Improving a minibinder against a VOC domain protein

The target is a VOC domain-containing protein from Alphaproteobacteria: MPLSDGCNHVTMLTKDLDRFVEFYTRIFDAELRFGELEGDLRHVMIDVGGGFCLHPFELPTQDAHAEGLPDIFQRGHIDHFALDFVDAEDFETARRRLFEAGATTGQVRDFGVIKVLSFTDPDHMECEIALWKEGKPLTMAQSTVEPYNAG

The starting design is a 92-residue minibinder: MFNAELANKIIELIEERYFESIKAAGKEYTEAKELVLDRIKHFVVAFVNYELADGATLEEIKKDLRKIGKKNELKFMDEDFLDELMEIVENL

Here is the predicted structure of the unmutated complex.
């Protein structure tokens, strides 16, 4: 049994804190725990499930990349993070909301014991939603892809 | 404004040009290349969507994607690709 009880938070920069909060609230029903919304350094702790928080600091003039543009693959020390799901219906709700928000292709890749869907948030952070499932671990070559079918 | 038709047309263009570039280089399609393709598809779809929502012009989006493509060494993201992409966005 692991000694820690999970991940408490991850901290990131955002160009627009209100936009950040609106996105995660709309897609994931995220809940504001606390924050400083006035003054020179705006930041919040927003609960995205299981007590795990995203901790954005607002920095409207700062870019995460040298020329103010995101890289597809050269993202620094963290390439992406994933939000965990235990309920398949909740996973599909998030998939639909992310697709409707234009944040993802809606494609789900199934690795046997886990299925994942990649998305990008409004600050161009690479993210995933993931659902553990019964199955055997699969390699990338063995994995299957389910495209999104919106109708 | 985002919609499924726009997303699908962008995805199809990316797939076509990425596969053409691999073929032209005489290279084999590998698991690593499939990961690259998966990442590029949702990145470009989301980038276009968010920049349009923020009021960016097509010229601004094109300029940014040119820089992103160069920085990530994505040779298929040349001027022909970018022109076709902007035509898709403009016509939807």
């Amino acid at each position: 049994m692991p000694l820690s009880d999970g991940c408490n938070h991850v901290t990131m920069l955002t160009k627009d804190l209100d936009r950040f909060v609106e996105f995660y609230t709309r897609i994931f029903d995220a809940e504001l725990r606390f924050g400083e919304l006035e003054g020179d350094l705006r930041h919040v702790m927003i609960d995205v499930g299981g007590g795990f928080c995203l901790h954005p600091f607002e920095l409207p003039t700062q870019d995460a990349h040298a020329e103010g543009l995101p890289d597809i693959f050269q993202r620094g020390h963290i390439d992406h993070f994933a939000l965990d799901f235990v309920d398949a219906e909740d996973f599909e709700t998030a998939r639909r909301r992310l697709f409707e928000a234009g944040a993802t292709t809606g494609q789900v890749r199934d690795f046997g014991v886990i299925k994942v869907l990649s998305f990008t948030d409004p600050d161009h952070m690479e993210c995933e939603i993931a659902l553990w499932k019964e199955g055997k671990p699969l390699t990338m070559a063995q994995s299957t892809v389910e495209p999104y079918n919106a109708g | 404004m985002f919609n499924a038709e726009l997303a699908n047309k962008i995805i199809e263009l990316i797939e076509e040009r990425y596969f053409e570039s691999i073929k032209a280089a005489g290279k084999e399609y590998t698991e690593a290349k499939e990961l690259v393709l998966d990442r590029i598809k949702h990145f470009v779809v989301a980038f276009v969507n968010y920049e349009l929502a923020d009021g960016a012009t097509l010229e601004e989006i094109k300029k940014d994607l040119r820089k992103i493509g160069k920085k990530n060494e994505l040779k298929f993201m040349d001027e022909d690709f970018l022109d076709e992409l902007m035509e898709i966005v403009e016509n939807l």

The binder's second helix lies across the target's strand residues Ser118 to Glu126 and reaches Arg109 and Met140. Its first helix faces the target's Phe99 and Thr105, and its third meets the target loop from Leu69 to Phe73. All structures and outcomes here are model predictions, so experiments might show something different.

1. The first substitution is alanine 7 to valine, in the binder's first helix, where alanine has no steady contact with the target. The takeaway is that predicted binding improves, and Val7 is carried forward. It rests against the target's Phe99 and Thr105, probably filling space that a lone methyl group cannot reach.

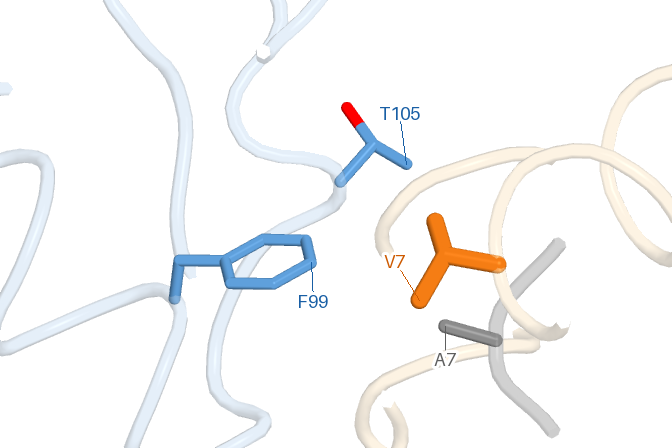
Alanine 7 to valine beside target Phe99 and Thr105, with the old side chain in gray, the new one in orange and target residues in blue. Only one of the repeated predictions is pictured each time, with dashes for its possible hydrogen bonds; the text goes by what most predictions agree on, which may be fewer bonds.

2. Next comes asparagine 49 to glutamate, in the binder's second helix. Asn49 hydrogen-bonds to the backbone of target Ala101 and touches Gly102. The substitution reduces predicted affinity and is dropped. Glutamate still meets Gly102 but loses the hydrogen bond, plausibly because a carboxylate cannot donate one as an amide can.

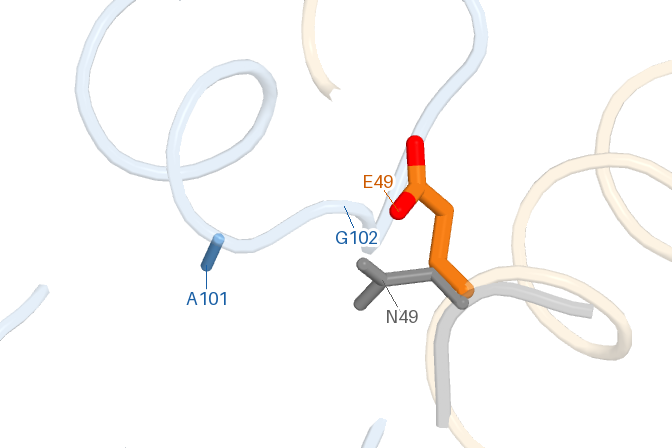
Asparagine 49 to glutamate, with target Ala101 and Gly102.

3. In the binder's third helix, Ile68 lies against the target's Leu69, Pro70 and Ile72. Changing isoleucine 68 to valine leaves the binder about as potent in the model as the best design so far, so isoleucine stays. Valine gives up Pro70 but keeps both aliphatic neighbors, which seems sufficient.

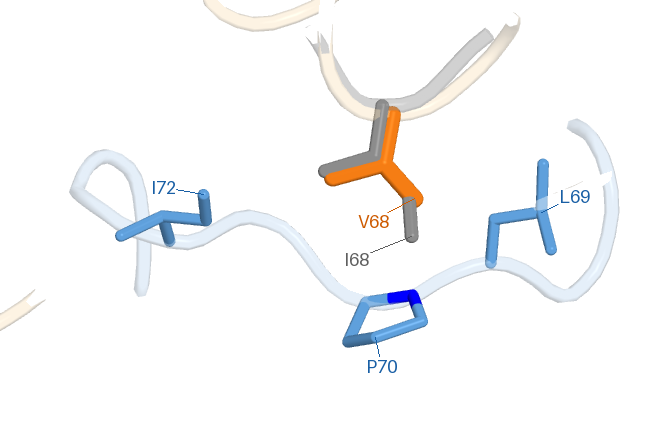
Isoleucine 68 to valine, with target Leu69, Pro70 and Ile72.

4. This step changes glutamate 34 to arginine in the second helix. Glu34 forms a salt bridge with target Arg109 and touches Met140. Given this substitution, the model expects essentially unaltered binding, and it is not kept. Arginine loses the bridge but contacts the target's Met140 and Ala141, which may compensate.

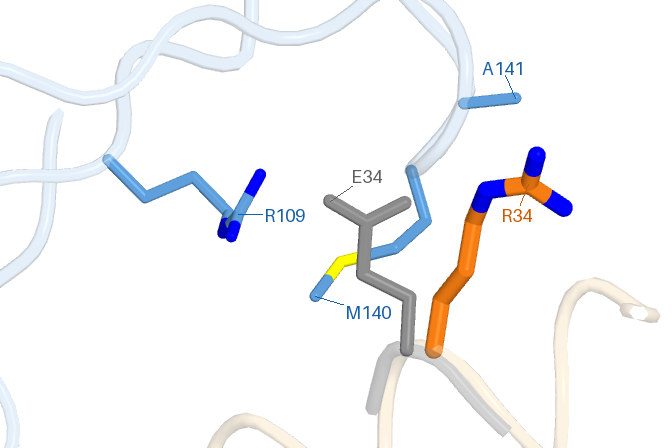
Glutamate 34 to arginine, with target Arg109, Met140 and Ala141.

5. Now the substitution is asparagine 49 to arginine, again replacing the amide that bonds to target Ala101. Introduced into the best design so far, it loosens predicted binding and is discarded. Only the contact with target Gly102 survives. Since both charges fare poorly, a short side chain able to bond to the backbone is probably what matters.

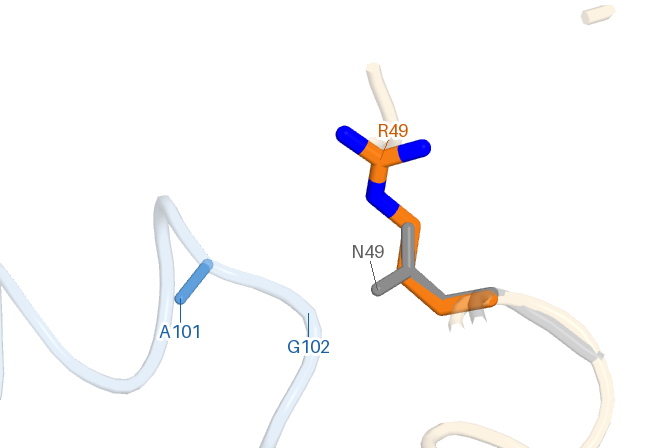
Asparagine 49 to arginine, with target Ala101 and Gly102.

6. The binder's Phe43, midway along the second helix, contacts target Pro70 and Ile72. For phenylalanine 43 to threonine, the takeaway is better predicted binding, and Thr43 joins Val7 in the design. Threonine keeps both partners while the surrounding contacts shift. The binder's Phe47 gains target Leu69, its Lys71 bonds to the backbone of target Ala66, and its Ala4 moves from target Phe99 to Tyr148. Some other contacts lapse, but removing the bulky ring may let the binder settle more comfortably.

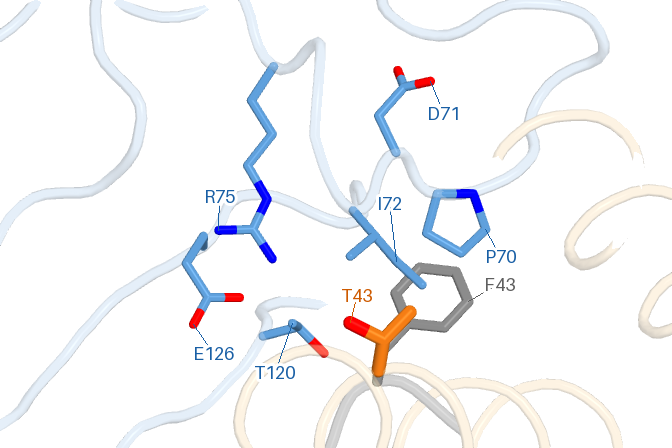
Phenylalanine 43 to threonine, with target residues including Pro70 and Ile72.

7. We turn to tyrosine 50 to leucine, also in the second helix. Tyr50 touches the target's Ala103, Thr120, Asp121 and Pro122 and hydrogen-bonds to the Thr120 backbone. The substitution sharply reduces predicted affinity, so tyrosine remains. Leucine reaches only target Gly102, apparently lacking both the length and the hydroxyl that this spot calls for.

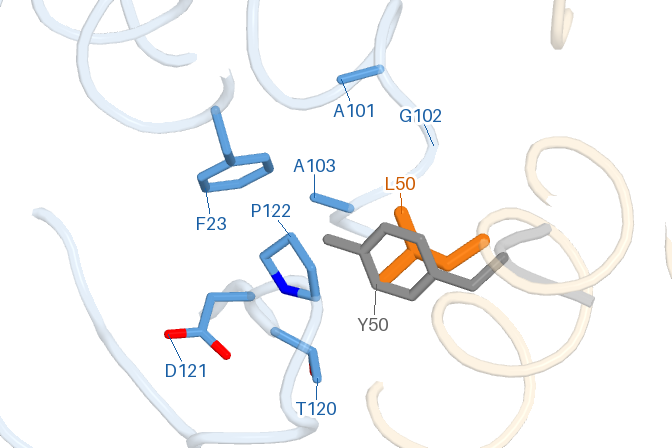
Tyrosine 50 to leucine, with target residues including Gly102, Ala103, Thr120, Asp121 and Pro122.

8. The second helix's Arg39 touches target Ile72, bonds to its backbone and forms a salt bridge with Asp79. Changing arginine 39 to lysine gives a binder predicted to be about equally potent, and arginine is retained. Lysine loses the backbone bond and sits near the target's like-charged Arg75, but bridges to both Asp79 and Glu126. These effects may cancel.

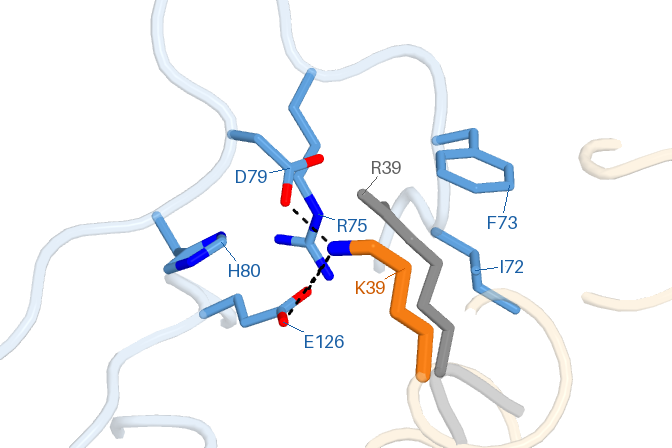
Arginine 39 to lysine, with target residues including Ile72, Arg75, Asp79 and Glu126.

9. Here we change valine 7 to alanine, restoring the original residue where valine meets target Phe99 and Thr105. The model expects greatly diminished binding, and valine stays. Alanine again finds no steady partner, and the binder's Ile11 loses target Gln107. Filling this space seems to help seat the first helix.

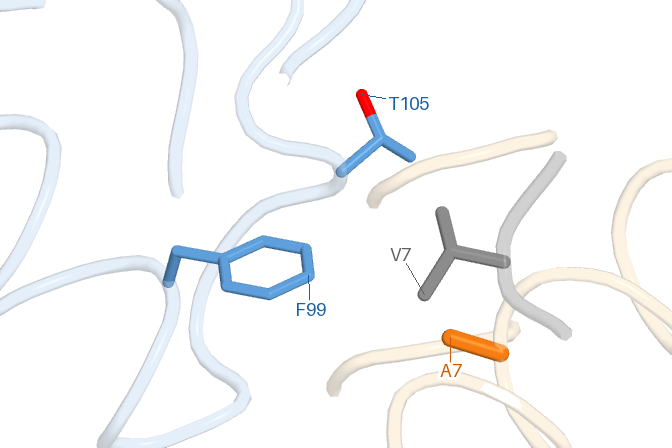
Valine 7 to alanine, with target Phe99 and Thr105.

10. One turn along that helix, Ile11 contacts the target's Thr105 and Gln107. Placed in the best design so far, isoleucine 11 to leucine roughly preserves predicted binding and is not adopted. Leucine has the same partners, suggesting that the exact branching matters little.

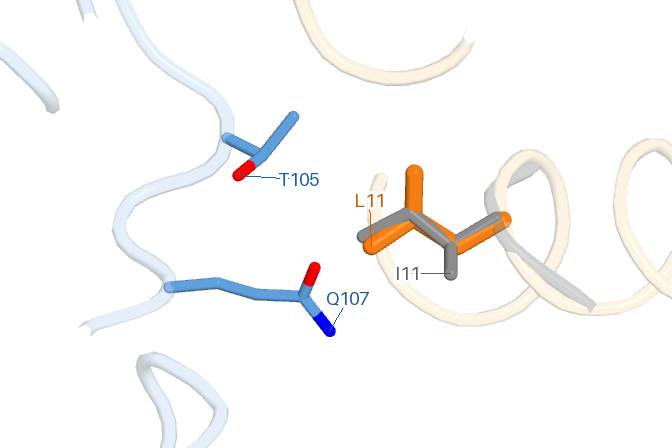
Isoleucine 11 to leucine, with target Thr105 and Gln107.

11. The next substitution is aspartate 64 to tryptophan in the third helix, where aspartate touches target Leu69. The takeaway is that predicted binding deteriorates badly, so Asp64 stays. Tryptophan still meets Leu69, while the binder's Lys71 loses its bond to target Ala66. These contacts do not readily explain so large a drop.

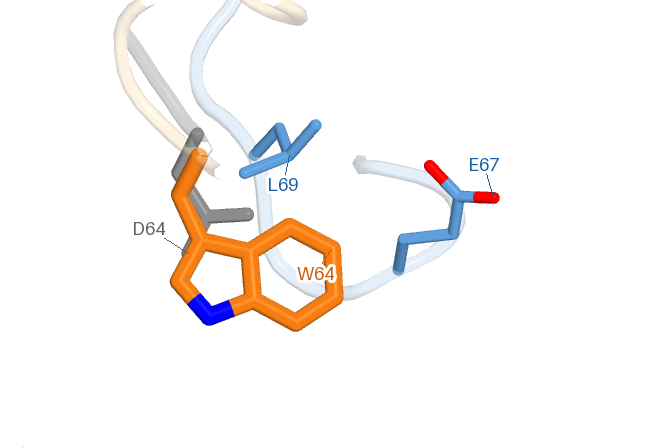
Aspartate 64 to tryptophan, with target Glu67 and Leu69.

12. In the second helix, His42 touches the target's Ser118 and Glu126 and hydrogen-bonds to the latter. The histidine 42 to leucine substitution enhances predicted affinity and is carried forward with Val7 and Thr43. Leucine gives up the hydrogen bond but spreads across target Ser118, Phe119, Thr120 and Glu126. A broader nonpolar fit against the strands probably outweighs the polar link.

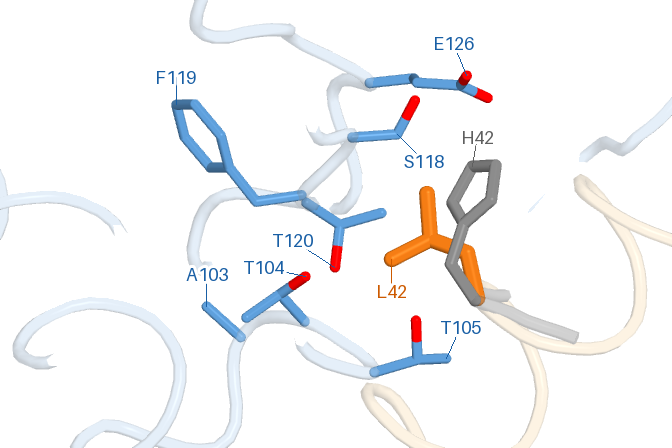
Histidine 42 to leucine, with target residues including Ser118, Phe119, Thr120 and Glu126.

13. This step changes valine 7 to arginine, at the binder's contact with target Phe99 and Thr105. The result is predicted to be less potent than the best design so far and is set aside. Arginine bonds to the backbones of target Phe99 and Thr104 but loses Thr105. Together with the alanine result, this suggests that compact nonpolar bulk is worth more here than added hydrogen bonds.

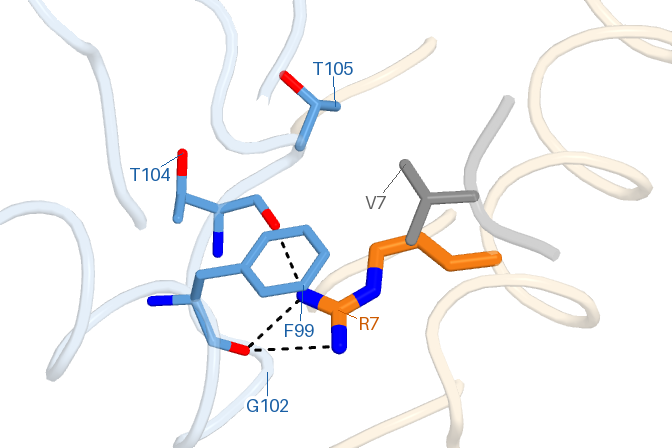
Valine 7 to arginine, with target Phe99, Gly102, Thr104 and Thr105.

14. Arginine 39 to lysine comes up again, now with Leu42 present. Arginine keeps its links to target Ile72 and Asp79 and also touches Arg75. The model expects much the same binding, so arginine remains. Lysine once more trades the backbone bond for a salt bridge to target Glu126, suggesting that either positive residue serves.

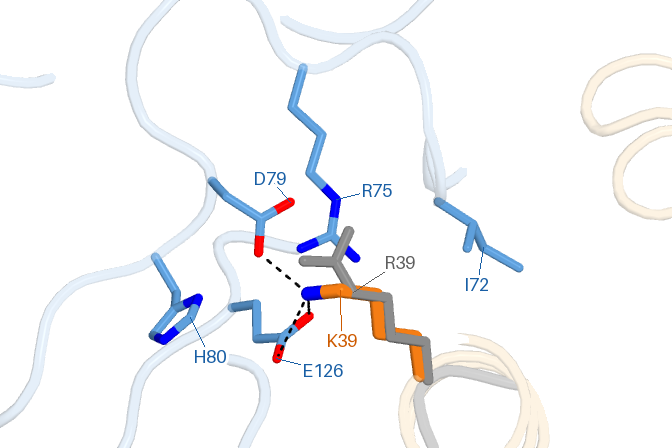
Arginine 39 to lysine in the Leu42 design, with target residues including Ile72, Arg75, Asp79 and Glu126.

15. The binder's Lys71, in the third helix, forms a salt bridge with target Asp71 and bonds to the backbones of Ala66 and Leu69. Introducing lysine 71 to histidine loosens predicted binding, and the change is dropped. Histidine hydrogen-bonds to target Asp71 and Gln74 but loses the bridge and both backbone bonds, probably because it is shorter and mostly uncharged.

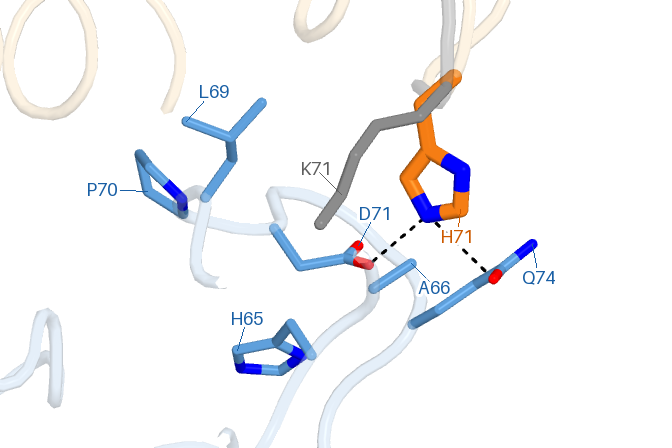
Lysine 71 to histidine, with target residues including Ala66, Leu69, Asp71 and Gln74.

16. Early in the first helix, Ala4 rests against target Tyr148. For alanine 4 to glycine, the takeaway is weaker predicted binding, so alanine stays. Glycine only grazes target Phe99, and the binder's Val7 and Ile11 each lose a partner. Removing the methyl group may both cost a contact and make the helix less stable.

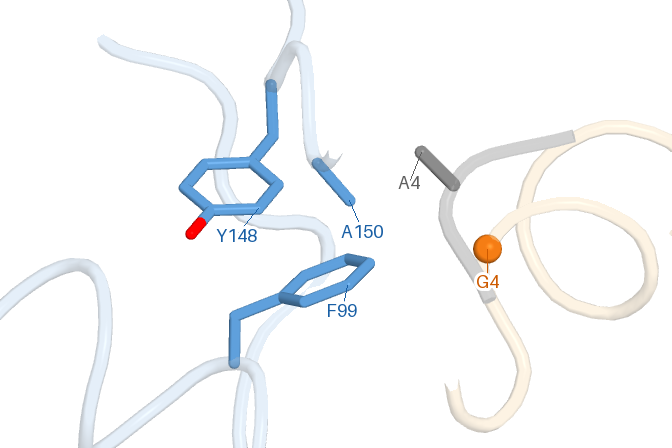
Alanine 4 to glycine, with target Phe99, Tyr148 and Ala150.

17. We now change arginine 39 to tyrosine, replacing the residue that touches target Arg75, bonds to the Ile72 backbone and bridges to Asp79. The substitution reduces predicted affinity and is not kept. Tyrosine contacts the target's Ile72, Arg75 and Glu126 and hydrogen-bonds to Asp79, but cannot form a salt bridge. Because lysine is tolerated, the missing positive charge is the likely cause.

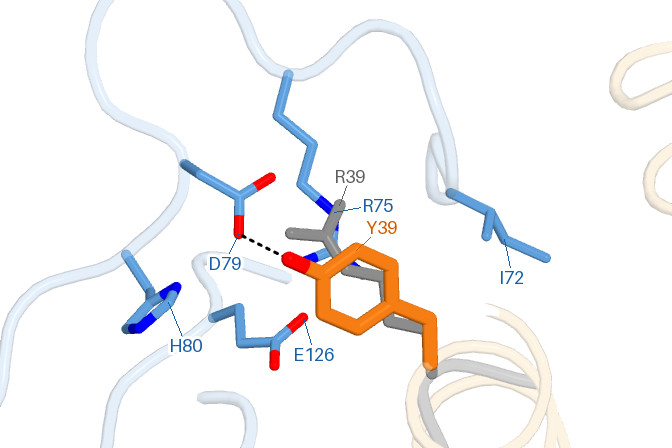
Arginine 39 to tyrosine, with target residues including Ile72, Arg75, Asp79 and Glu126.

18. The binder's Asp64 lies against target Leu69. Changing aspartate 64 to valine gives a binder predicted to be far less potent, and aspartate is retained. Valine still touches Leu69, but the binder's Phe47 and Ile68 lose their contacts with it. With small and large nonpolar replacements both faring badly, aspartate's charge or polarity may help position this region, though its own contact does not show how.

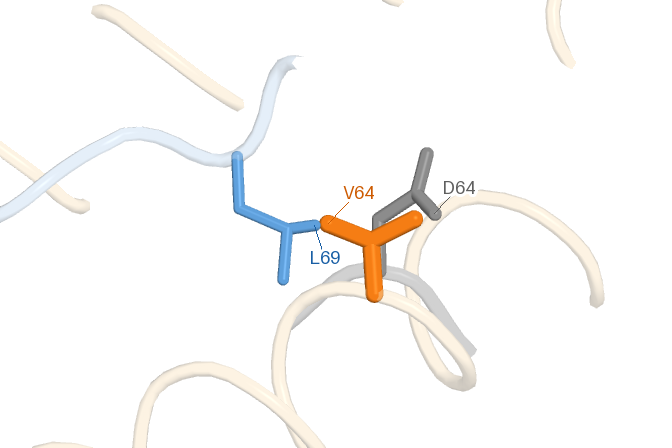
Aspartate 64 to valine, with target Leu69.

The best design overall combines alanine 7 to valine, histidine 42 to leucine and phenylalanine 43 to threonine. It is predicted to bind far better than the starting design, and the model is confident in its interface.

Its sequence is: MFNAELVNKIIELIEERYFESIKAAGKEYTEAKELVLDRIKLTVVAFVNYELADGATLEEIKKDLRKIGKKNELKFMDEDFLDELMEIVENL

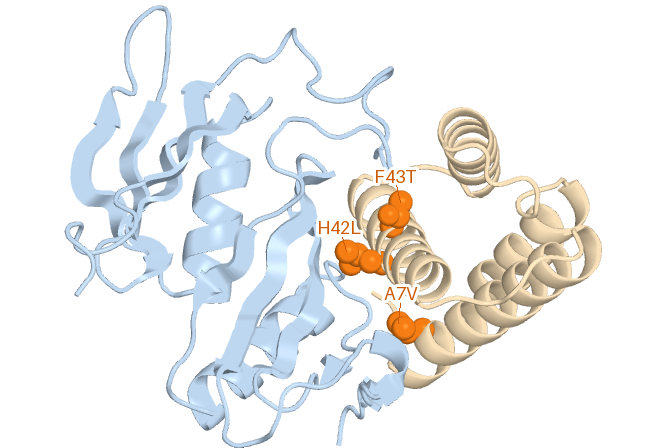
The final complex, with the target in pale blue, the binder in pale orange and the side chains that differ from the start as orange spheres.

Against this target, the predictions favor compact nonpolar side chains on the binder's first helix: Ala4 by target Tyr148, Val7 against Phe99 and Thr105, and isoleucine or leucine at position 11. On the binder's second helix, they favor Leu42 over the target's strands and the small Thr43 beside its Pro70 and Ile72.

The favored polar links run from binder Tyr50 to the backbone of target Thr120, and from binder Asn49 to the target backbone around Ala101 and Gly102. Positive side chains suit binder positions 39 and 71, facing the target's Asp79 and Asp71 respectively. Binder positions 34 and 68 appear more forgiving.

The predictions argue against glycine at binder position 4, alanine or arginine at 7, and charged residues at 49. Above all, they favor keeping Val7 and Tyr50 and avoiding nonpolar replacements for Asp64, even though it faces a leucine on the target.